# A helical minibinder against a DJ-1/PfpI domain

The target was a DJ-1/PfpI domain-containing protein from the Cyanobacteriota/Melainabacteria group.

Target sequence: MELSGKKVLIFAGPDFEDRELFYPLYRFLEAGATVKVAGLGEKTYKGKYGLPIEVDGVCADFVKDSWDAVVVPGGWAPDKIRANNDALEIVRKTLKNGNVVASICHGGWVLASADVVKGKTVTSYENIKHDLIHAGATWVDREVVVDQGIVTSRKPSDLPAFCRETIKLLQKSKVAV

Starting binder sequence: GKESKSDEEEEEEEFLRKFRRLMEQFTRLFEDDDDDDGGEEVIELLKRIQRIVIEYYERILNS

The predicted pose of the binder on its target:
């Protein structure tokens, strides 16, 4: 399978965007990845549209592990995720290890708080573009942007491209070597 | 026995075919629409996928 042997961590929190969490979760499972979901203290969160996700643990449970990719779905969950120091450390460590960080919609708030977008080109939900610009990024309006291990997208309709580009990075020899 | 091992492989293949088919449907909904009332249709498809995935993984954990 495309992602056999790869480990992916997805963040969850209250009022996550259901499509932006579940589409990557299922797409990466379909591709053969090991996927875990990290929460903020609760065992279960409801998305904006009412779909529940049961987490595999809290961010502290996963911060000492190595992840091939870390995914930040949007909705309102990023407002809480960005305040979690273990979540921010997971993002920083993943990029420092040469691995992938992918964020969509409001997920870019987590990247801004982790201070990992300086000098990089990104996209996001358009209403947070100034937050990313002030964090040192160049913001563009594109379906998906890939720059220096970061994959970003804007909204649910971008999800096929978002996951496609994340998978391509995960398959590259620089991750395998 | 060996018969049950073959049945497990057949069940996994059937799950993967069903899952991939539903994921293709899911992907196509995004290609046609952007943030319109198609969100409800996407949510209903998610519920179907979630049910299949949970049922399959529960069987794996119990075997």
């Amino acid at each position: 399978m495309e992602l056999s042997g790869k480990k992916v961590l997805i963040f969850a929190g209250p009022d996550f965007e259901d499509r932006e969490l579940f589409y990557p979760l299922y797409r990466f499972l379909e591709a053969g990845a090991t996927v875990k979901v990290a929460g903020l203290g609760e065992k279960t969160y409801k998305g904006k549209y009412g779909l529940p996700i049961e987490v595999d643990g809290v961010c502290a449970d996963f911060v000492k592990d190595s992840w091939d990719a870390v995914v930040v779905p949007g909705g309102w969950a990023p407002d809480k995720i960005r305040a979690n120091n273990d979540a921010l450390e997971i993002v920083r460590k993943t990029l420092k290890n040469g691995n992938v960080v992918a964020s969509i919609c409001h997920g870019g708030w987590v990247l801004a708080s982790a201070d990992v977008v300086k000098g990089k080109t990104v996209t996001s939900y358009e209403n947070i573009k100034h937050d990313l610009i002030h964090a040192g990024a160049t913001w563009v309006d594109r379906e998906v942007v890939v720059d220096q291990g970061i994959v970003t997208s804007r909204k649910p309709s971008d999800l096929p491209a978002f996951c496609r580009e994340t998978i391509k990075l995960l398959q590259k020899s620089k991750v395998a070597v | 026995g060996k018969e049950s091992k073959s049945d497990e492989e057949e069940e996994e293949e059937e799950f993967l075919r069903k899952f991939r088919r539903l994921m293709e449907q899911f992907t196509r909904l995004f290609e046609d629409d952007d943030d319109d009332d198609g969100g409800e249709e996407v949510i209903e498809l998610l519920k179907r996928i979630q049910r299949i995935v949970i049922e399959y993984y529960e069987r794996i954990l119990n075997s």

All structures described here were computer models of the binder with its target, and all binding outcomes were predictions drawn from them.

## The helices facing target Y23 and Y26

The first design changed R to F at position 20, I to L at position 49 and Y to L at position 57. The original residues touched target E30, Y26 and L29, respectively. Computed binding went down, and the variant could not be placed reliably on the target. Removing a positive charge beside acidic E30 may have contributed, but no change was tested alone.

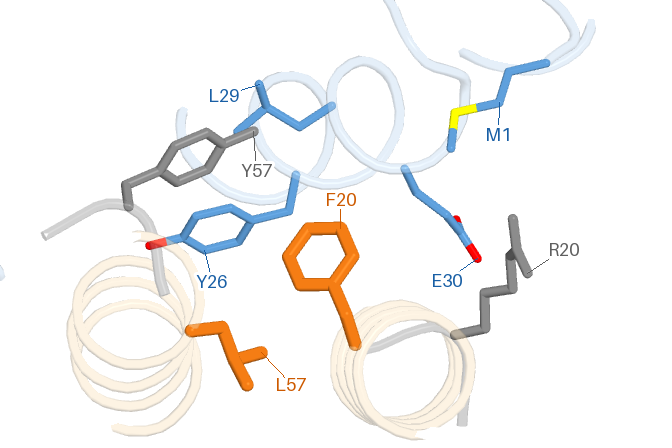
R to F at position 20 and Y to L at position 57, overlaid on the earlier pose near target Y26, L29 and E30, with old side chains gray, new ones orange and target residues blue. In every panel, a dashed line is a polar contact in that particular model; the discussion ignores those that don't recur across predictions.

The next design changed L to K at position 46, in the second helix, where leucine lay against target R19, F22, Y26 and L51. It was expected to be a weaker binder, and its pose was uncertain. Lysine probably brought a charge into a largely nonpolar site, close to the like charge of R19.

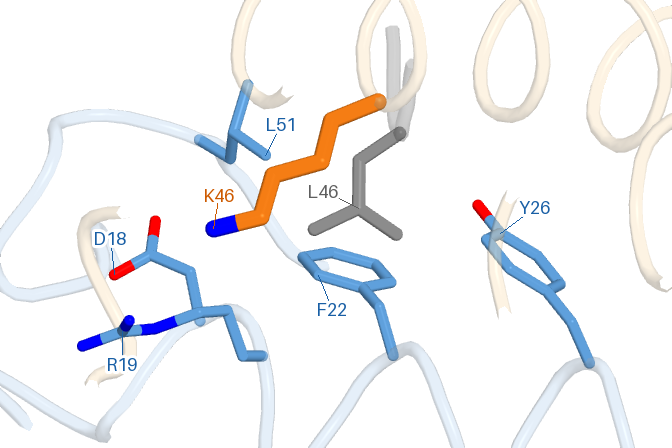
L to K at position 46, overlaid on the earlier pose near target R19, F22, Y26 and L51.

In the first helix, F to L at position 30 replaced a ring that touched target R19, Y23, P156, S157, L159 and P160. Computed binding went up sharply, and this design became the running best. Leucine kept all those partners except S157, while binder E31 reached target P160 and binder F19 lost target L29. The smaller side chain probably let the helix settle more comfortably against the prolines.

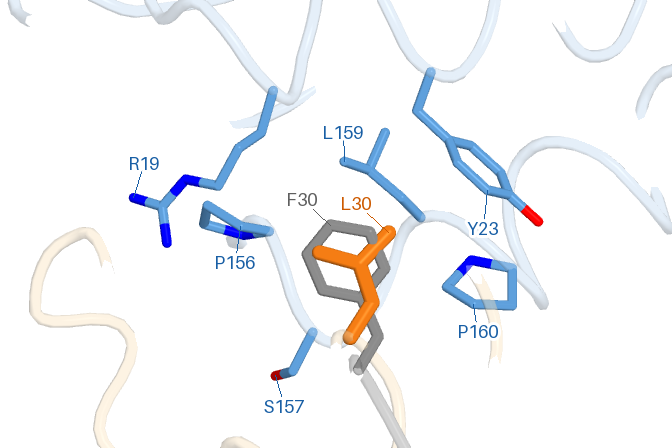
L in place of F at position 30, beside target Y23, P156, L159 and P160.

## The second helix at target Y49 and L51

Binder I43 rested against target Y49 and L51. With I to M at position 43, computed binding stayed about level, and isoleucine was retained. Methionine also reached target D18 and R19, but the wider contact brought no evident benefit.

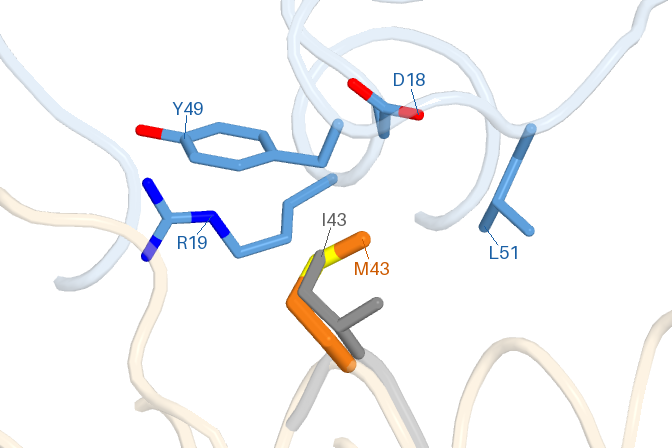
I to M at position 43, with target D18, R19, Y49 and L51.

One turn along, K to R at position 47 altered another neighbor of target L51. The predicted effect was neutral, and the change was not kept. Arginine touched the same leucine, consistent with either long, basic side chain serving there.

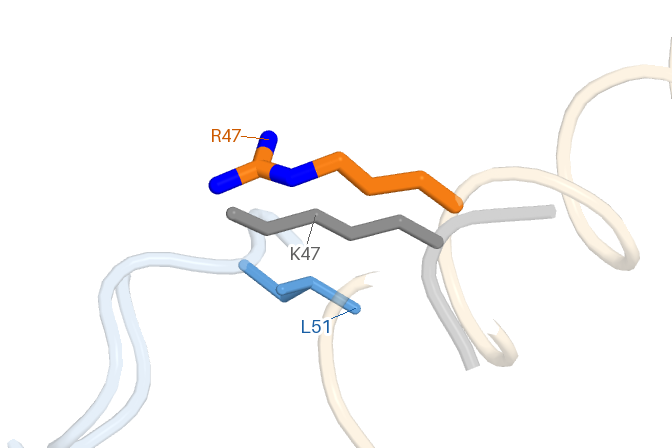
K to R at position 47, next to target L51.

## Target Y23 and the surrounding surface

Binder F26, in the first helix, touched target Y23. Changing F to W at position 26 was predicted to impair binding severely. Tryptophan reached target R19 and F22 as well, and binder L16 and Q50 gained contact with target M1 and Y26, respectively. However, Q50 lost a hydrogen bond to the backbone of target P52. The larger ring may have wedged the binder out of position.

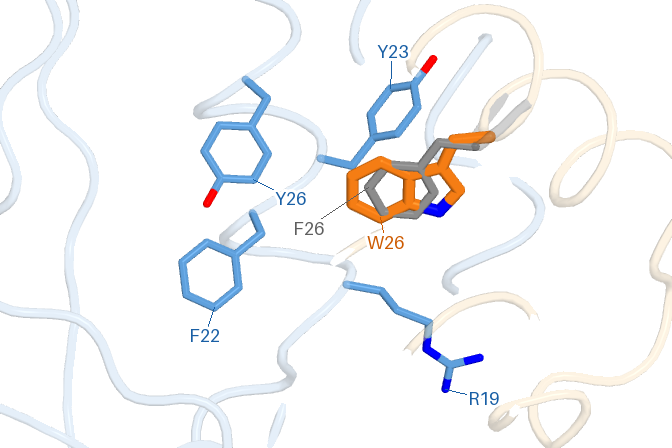
F to W at position 26, among target R19, F22, Y23 and Y26.

Another design combined R to M at position 20, D to R at position 36 and I to T at position 43. Binder R20 had touched target E30, D36 in the loop had grazed R19 and K155, and I43 had met Y49 and L51. The predicted effect was negative. Methionine still touched E30, the new arginine only brushed R19, and threonine lost Y49. Binder F19 and Q50 gained contacts elsewhere. Poorer charge matching or the shorter side chain at 43 could have been responsible.

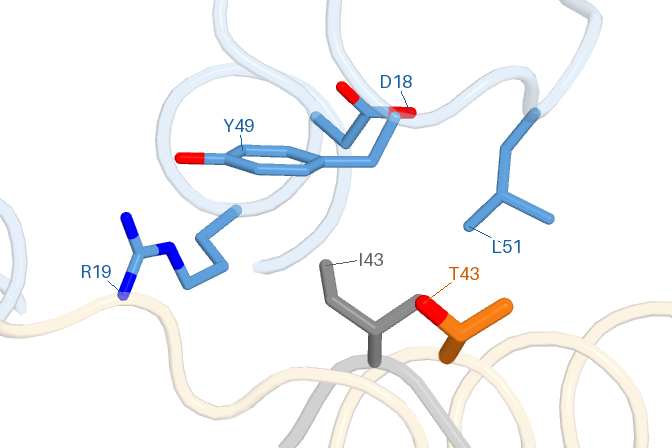
I to T at position 43, near target R19, Y49 and L51.

Tested alone, D to E at position 36 lengthened the loop residue that grazed target R19 and K155. Computed binding was essentially unchanged, so aspartate stayed. Glutamate made no lasting target contact, suggesting that those glancing interactions contributed little.

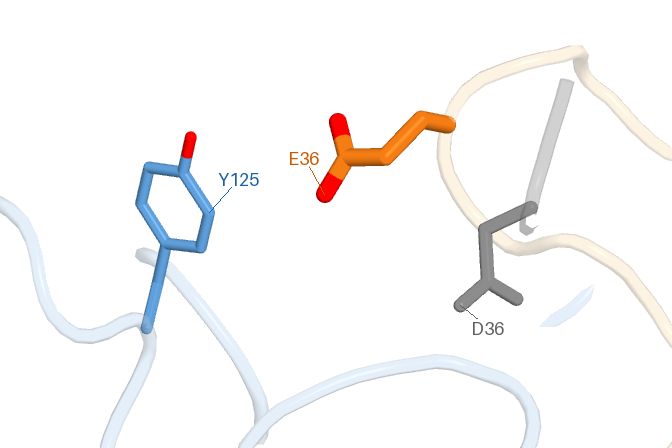
D to E at position 36, with the earlier binder overlaid on the new pose near target Y125.

The following design changed F to A at position 26, removing the ring that lay against target Y23. It was expected to be a stronger binder and became the running best. Alanine still touched Y23, although binder L46 lost target L51. With alanine ahead of phenylalanine and tryptophan far behind, the likely explanation was limited room at this position.

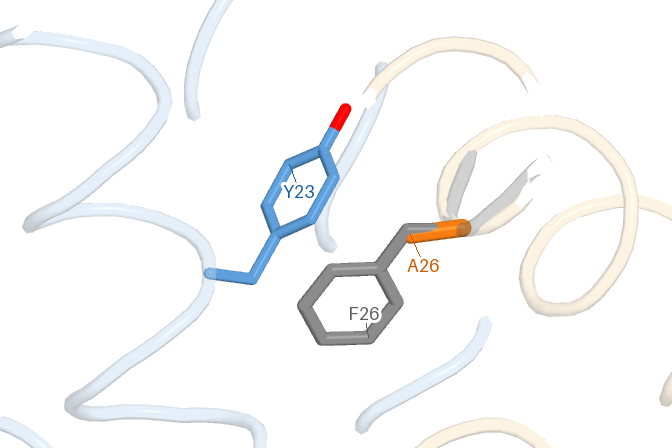
F to A at position 26, facing target Y23.

## Around target Y26, E30 and P52

Binder Q50, in the second helix, touched target Y26 and hydrogen-bonded to the backbone of P52. Changing Q to L at position 50 was predicted to impair binding. Leucine touched P52 but lost Y26, and its side chain could form no hydrogen bond, a plausible reason for the decline. Contacts also shifted in the first helix, where binder M23 lost target E30 and binder A26 lost target Y23.

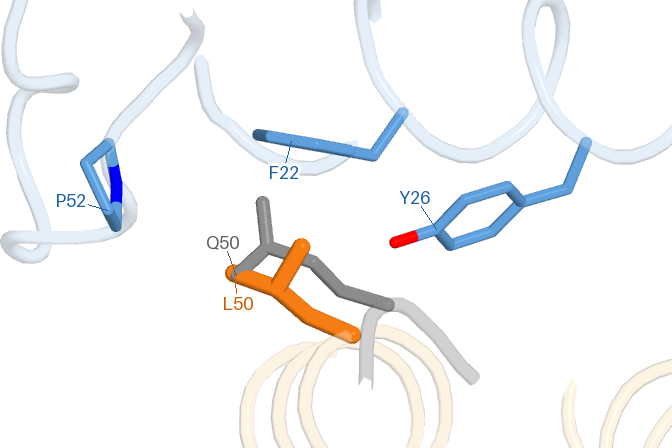
Q to L at position 50, with target F22, Y26 and P52.

A further design joined F to L at position 19, G to F at position 39 and Q to R at position 50. Binder F19 had touched target Y26, L29 and E30, G39 had skimmed R19, and Q50 had engaged Y26 and the P52 backbone. Computed binding went up, and all three changes entered the running best.

The new leucine kept target L29 and E30, and the phenylalanine met Y49. Arginine preserved the backbone hydrogen bond while lying against F22, Y26 and P52, as suited a long side chain with a hydrogen-donating tip. Binder R20 also formed a salt bridge with target E30, and binder L16 reached target M1. The gain could not be assigned to any one change.

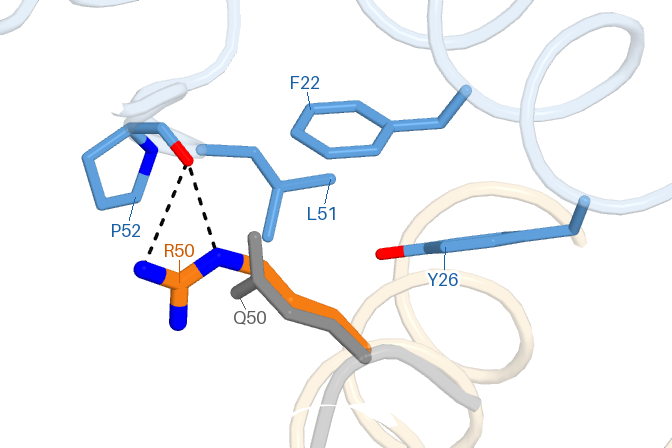
Q to R at position 50, among target F22, Y26, L51 and P52.

In the first helix, M to Y at position 23 replaced a side chain touching target Y23, Y26 and R27. The design was expected to be a weaker binder. Tyrosine kept target Y23 and hydrogen-bonded to R27, but both it and binder R50 lost target Y26, which binder L46 now touched. Flexible methionine probably fitted between the target's tyrosines better than a rigid ring.

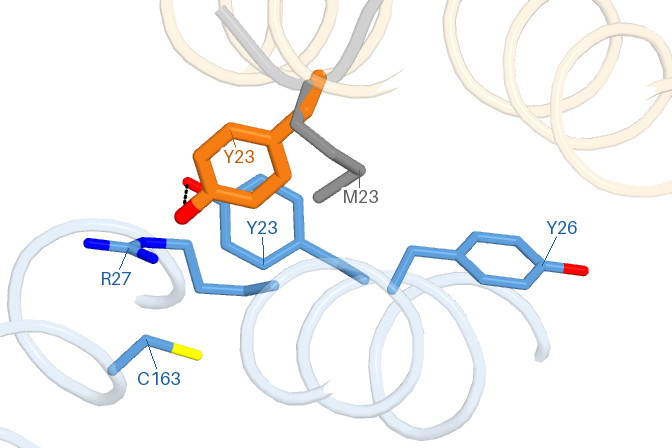
M to Y at position 23, beside target Y23, Y26 and R27.

## Target L51, R19 and the periphery

The next design changed E to R at position 24, E to S at position 44 and K to R at position 47. Neither glutamate had a steady partner on the target, and the lysine by then only grazed L51. The predicted effect was neutral, and none of the changes was kept. Positions 24 and 44 remained clear of the target, while binder R47 and I43 both met L51, apparently to little advantage.

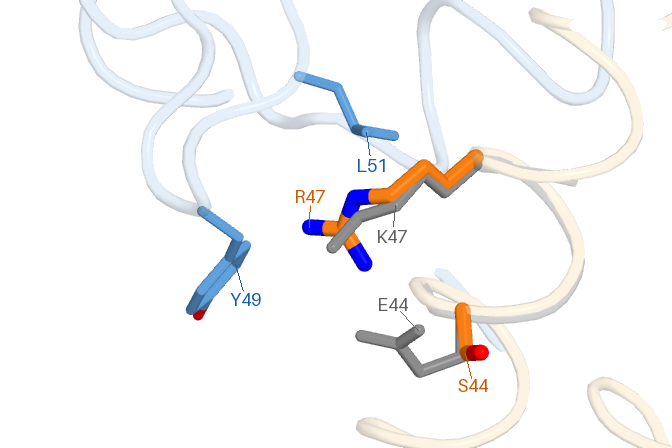
K to R at position 47 and E to S at position 44, near target Y49 and L51.

K to R at position 47 was then tried alone, again replacing the lysine that skimmed target L51. Computed binding held steady, leaving the running best in place. The same L51 contacts appeared, so they did not require the changes at 24 and 44.

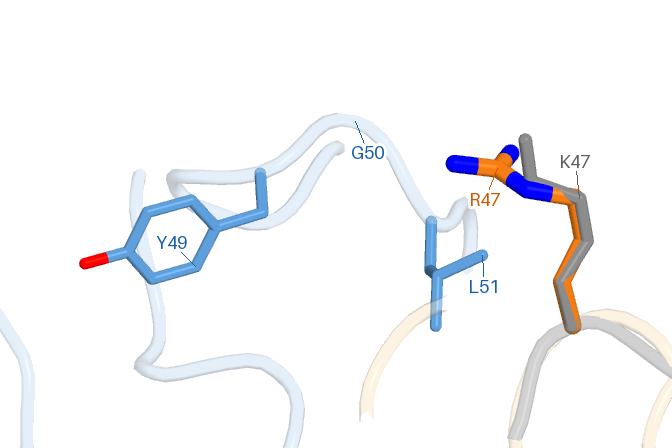
K to R at position 47, alongside target Y49, G50 and L51.

I to M at position 43 was also revisited, with isoleucine now touching target D18, R19 and Y49. The variant was expected to bind about equally well and was not adopted. Methionine traded R19 for L51, suggesting that the site accepted either nonpolar shape.

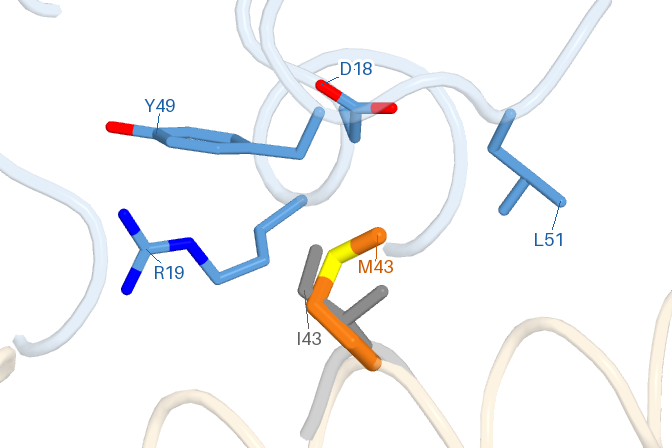
I to M at position 43, between target D18, R19, Y49 and L51.

Another design combined R to Y at position 20, L to Y at position 46 and K to I at position 47. Binder R20 had formed the salt bridge with target E30, L46 had lain against R19 and F22, and K47 had brushed L51. The predicted effect was strongly negative, and no dependable pose emerged. Loss of the charge pair and crowding at 46 were both possible causes.

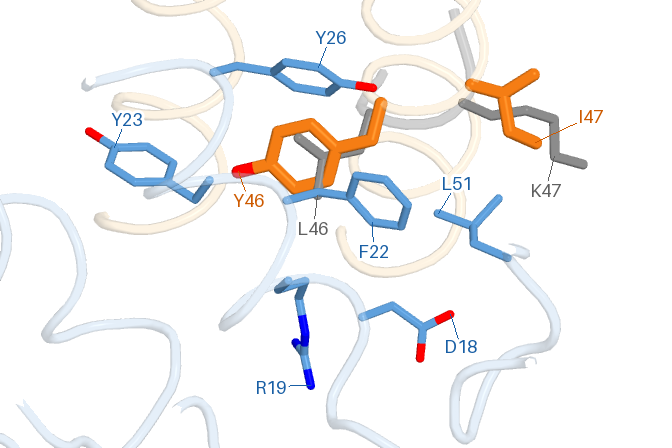
L to Y at position 46 and K to I at position 47, near target R19, F22 and L51.

On its own, L to D at position 46 put an acid in place of the leucine touching target R19 and F22. Computed binding went down steeply, and the binder's placement was uncertain. Although aspartate might have paired with R19, both charges tried here fared poorly, which pointed to a need for nonpolar contact.

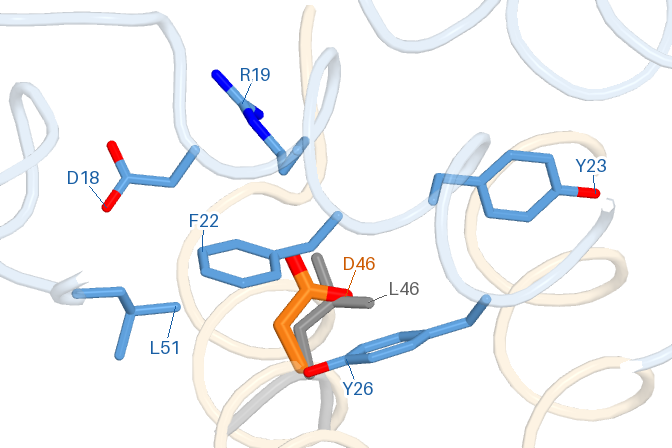
L to D at position 46, with target D18, R19, F22 and Y23.

A subsequent design changed L to M at position 16, I to M at position 43 and K to R at position 47. Binder L16 had touched target M1, I43 had met D18, R19 and Y49, and K47 had grazed L51. The predicted effect was negligible, and the changes were dropped. Binder M16 added target E30, M43 lost R19, and R47 still only skimmed L51, which binder R50 now reached. These conservative swaps seemed merely to redistribute contacts.

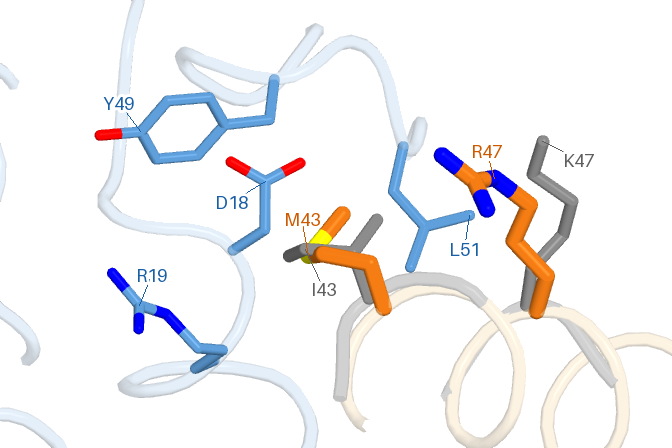
I to M at position 43 and K to R at position 47, near target D18, R19, Y49 and L51.

Early in the first helix, E to A at position 8 altered a residue with no stable target contact. Computed binding scarcely moved, and glutamate was retained. Alanine likewise had no partner, as expected away from the interface.

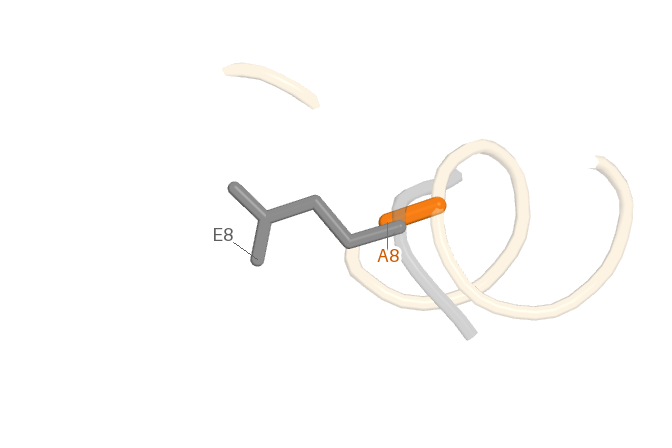
E to A at position 8, with no target residue close enough to be drawn.

## The interface as a whole

The best design overall carried F to L at positions 19 and 30, F to A at position 26, G to F at position 39 and Q to R at position 50. It was expected to be a much stronger binder than the starting design, and its interface was modeled with confidence.

Final binder sequence: GKESKSDEEEEEEEFLRKLRRLMEQATRLLEDDDDDDGFEEVIELLKRIRRIVIEYYERILNS

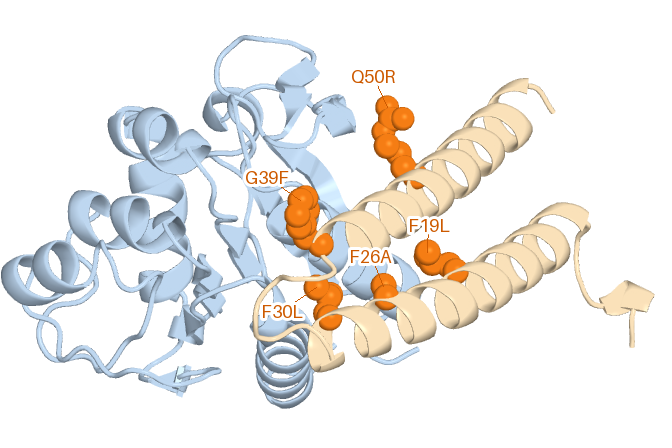
The final complex, with the target pale blue, the binder pale orange and side chains that differ from the start as orange spheres.

The predictions favored modest nonpolar side chains along the binder's first helix: alanine at 26 against target Y23, leucine at 30 against Y23, P156, L159 and P160, and methionine at 23 among Y23, Y26 and R27. Aromatic rings fared worse at each position, even when they made extra contacts.

On the second helix, they favored leucine at 46 against target R19 and F22, isoleucine or methionine at 43 beside Y49, and a hydrogen-bond donor at 50 for the P52 backbone. Binder L19, F39 and R50 were supported only as a group. Salt bridges joined binder R20, E31, D34 and D36 to target E30, R164, K155 and R19, respectively, although none was shown to be essential. Conservative changes at 36 and 47, and those tried away from the interface, made little predicted difference.

Above all, the predictions argued against bulk at binder positions 26 and 30, charge of either sign at 46, and a side chain at 50 unable to donate a hydrogen bond.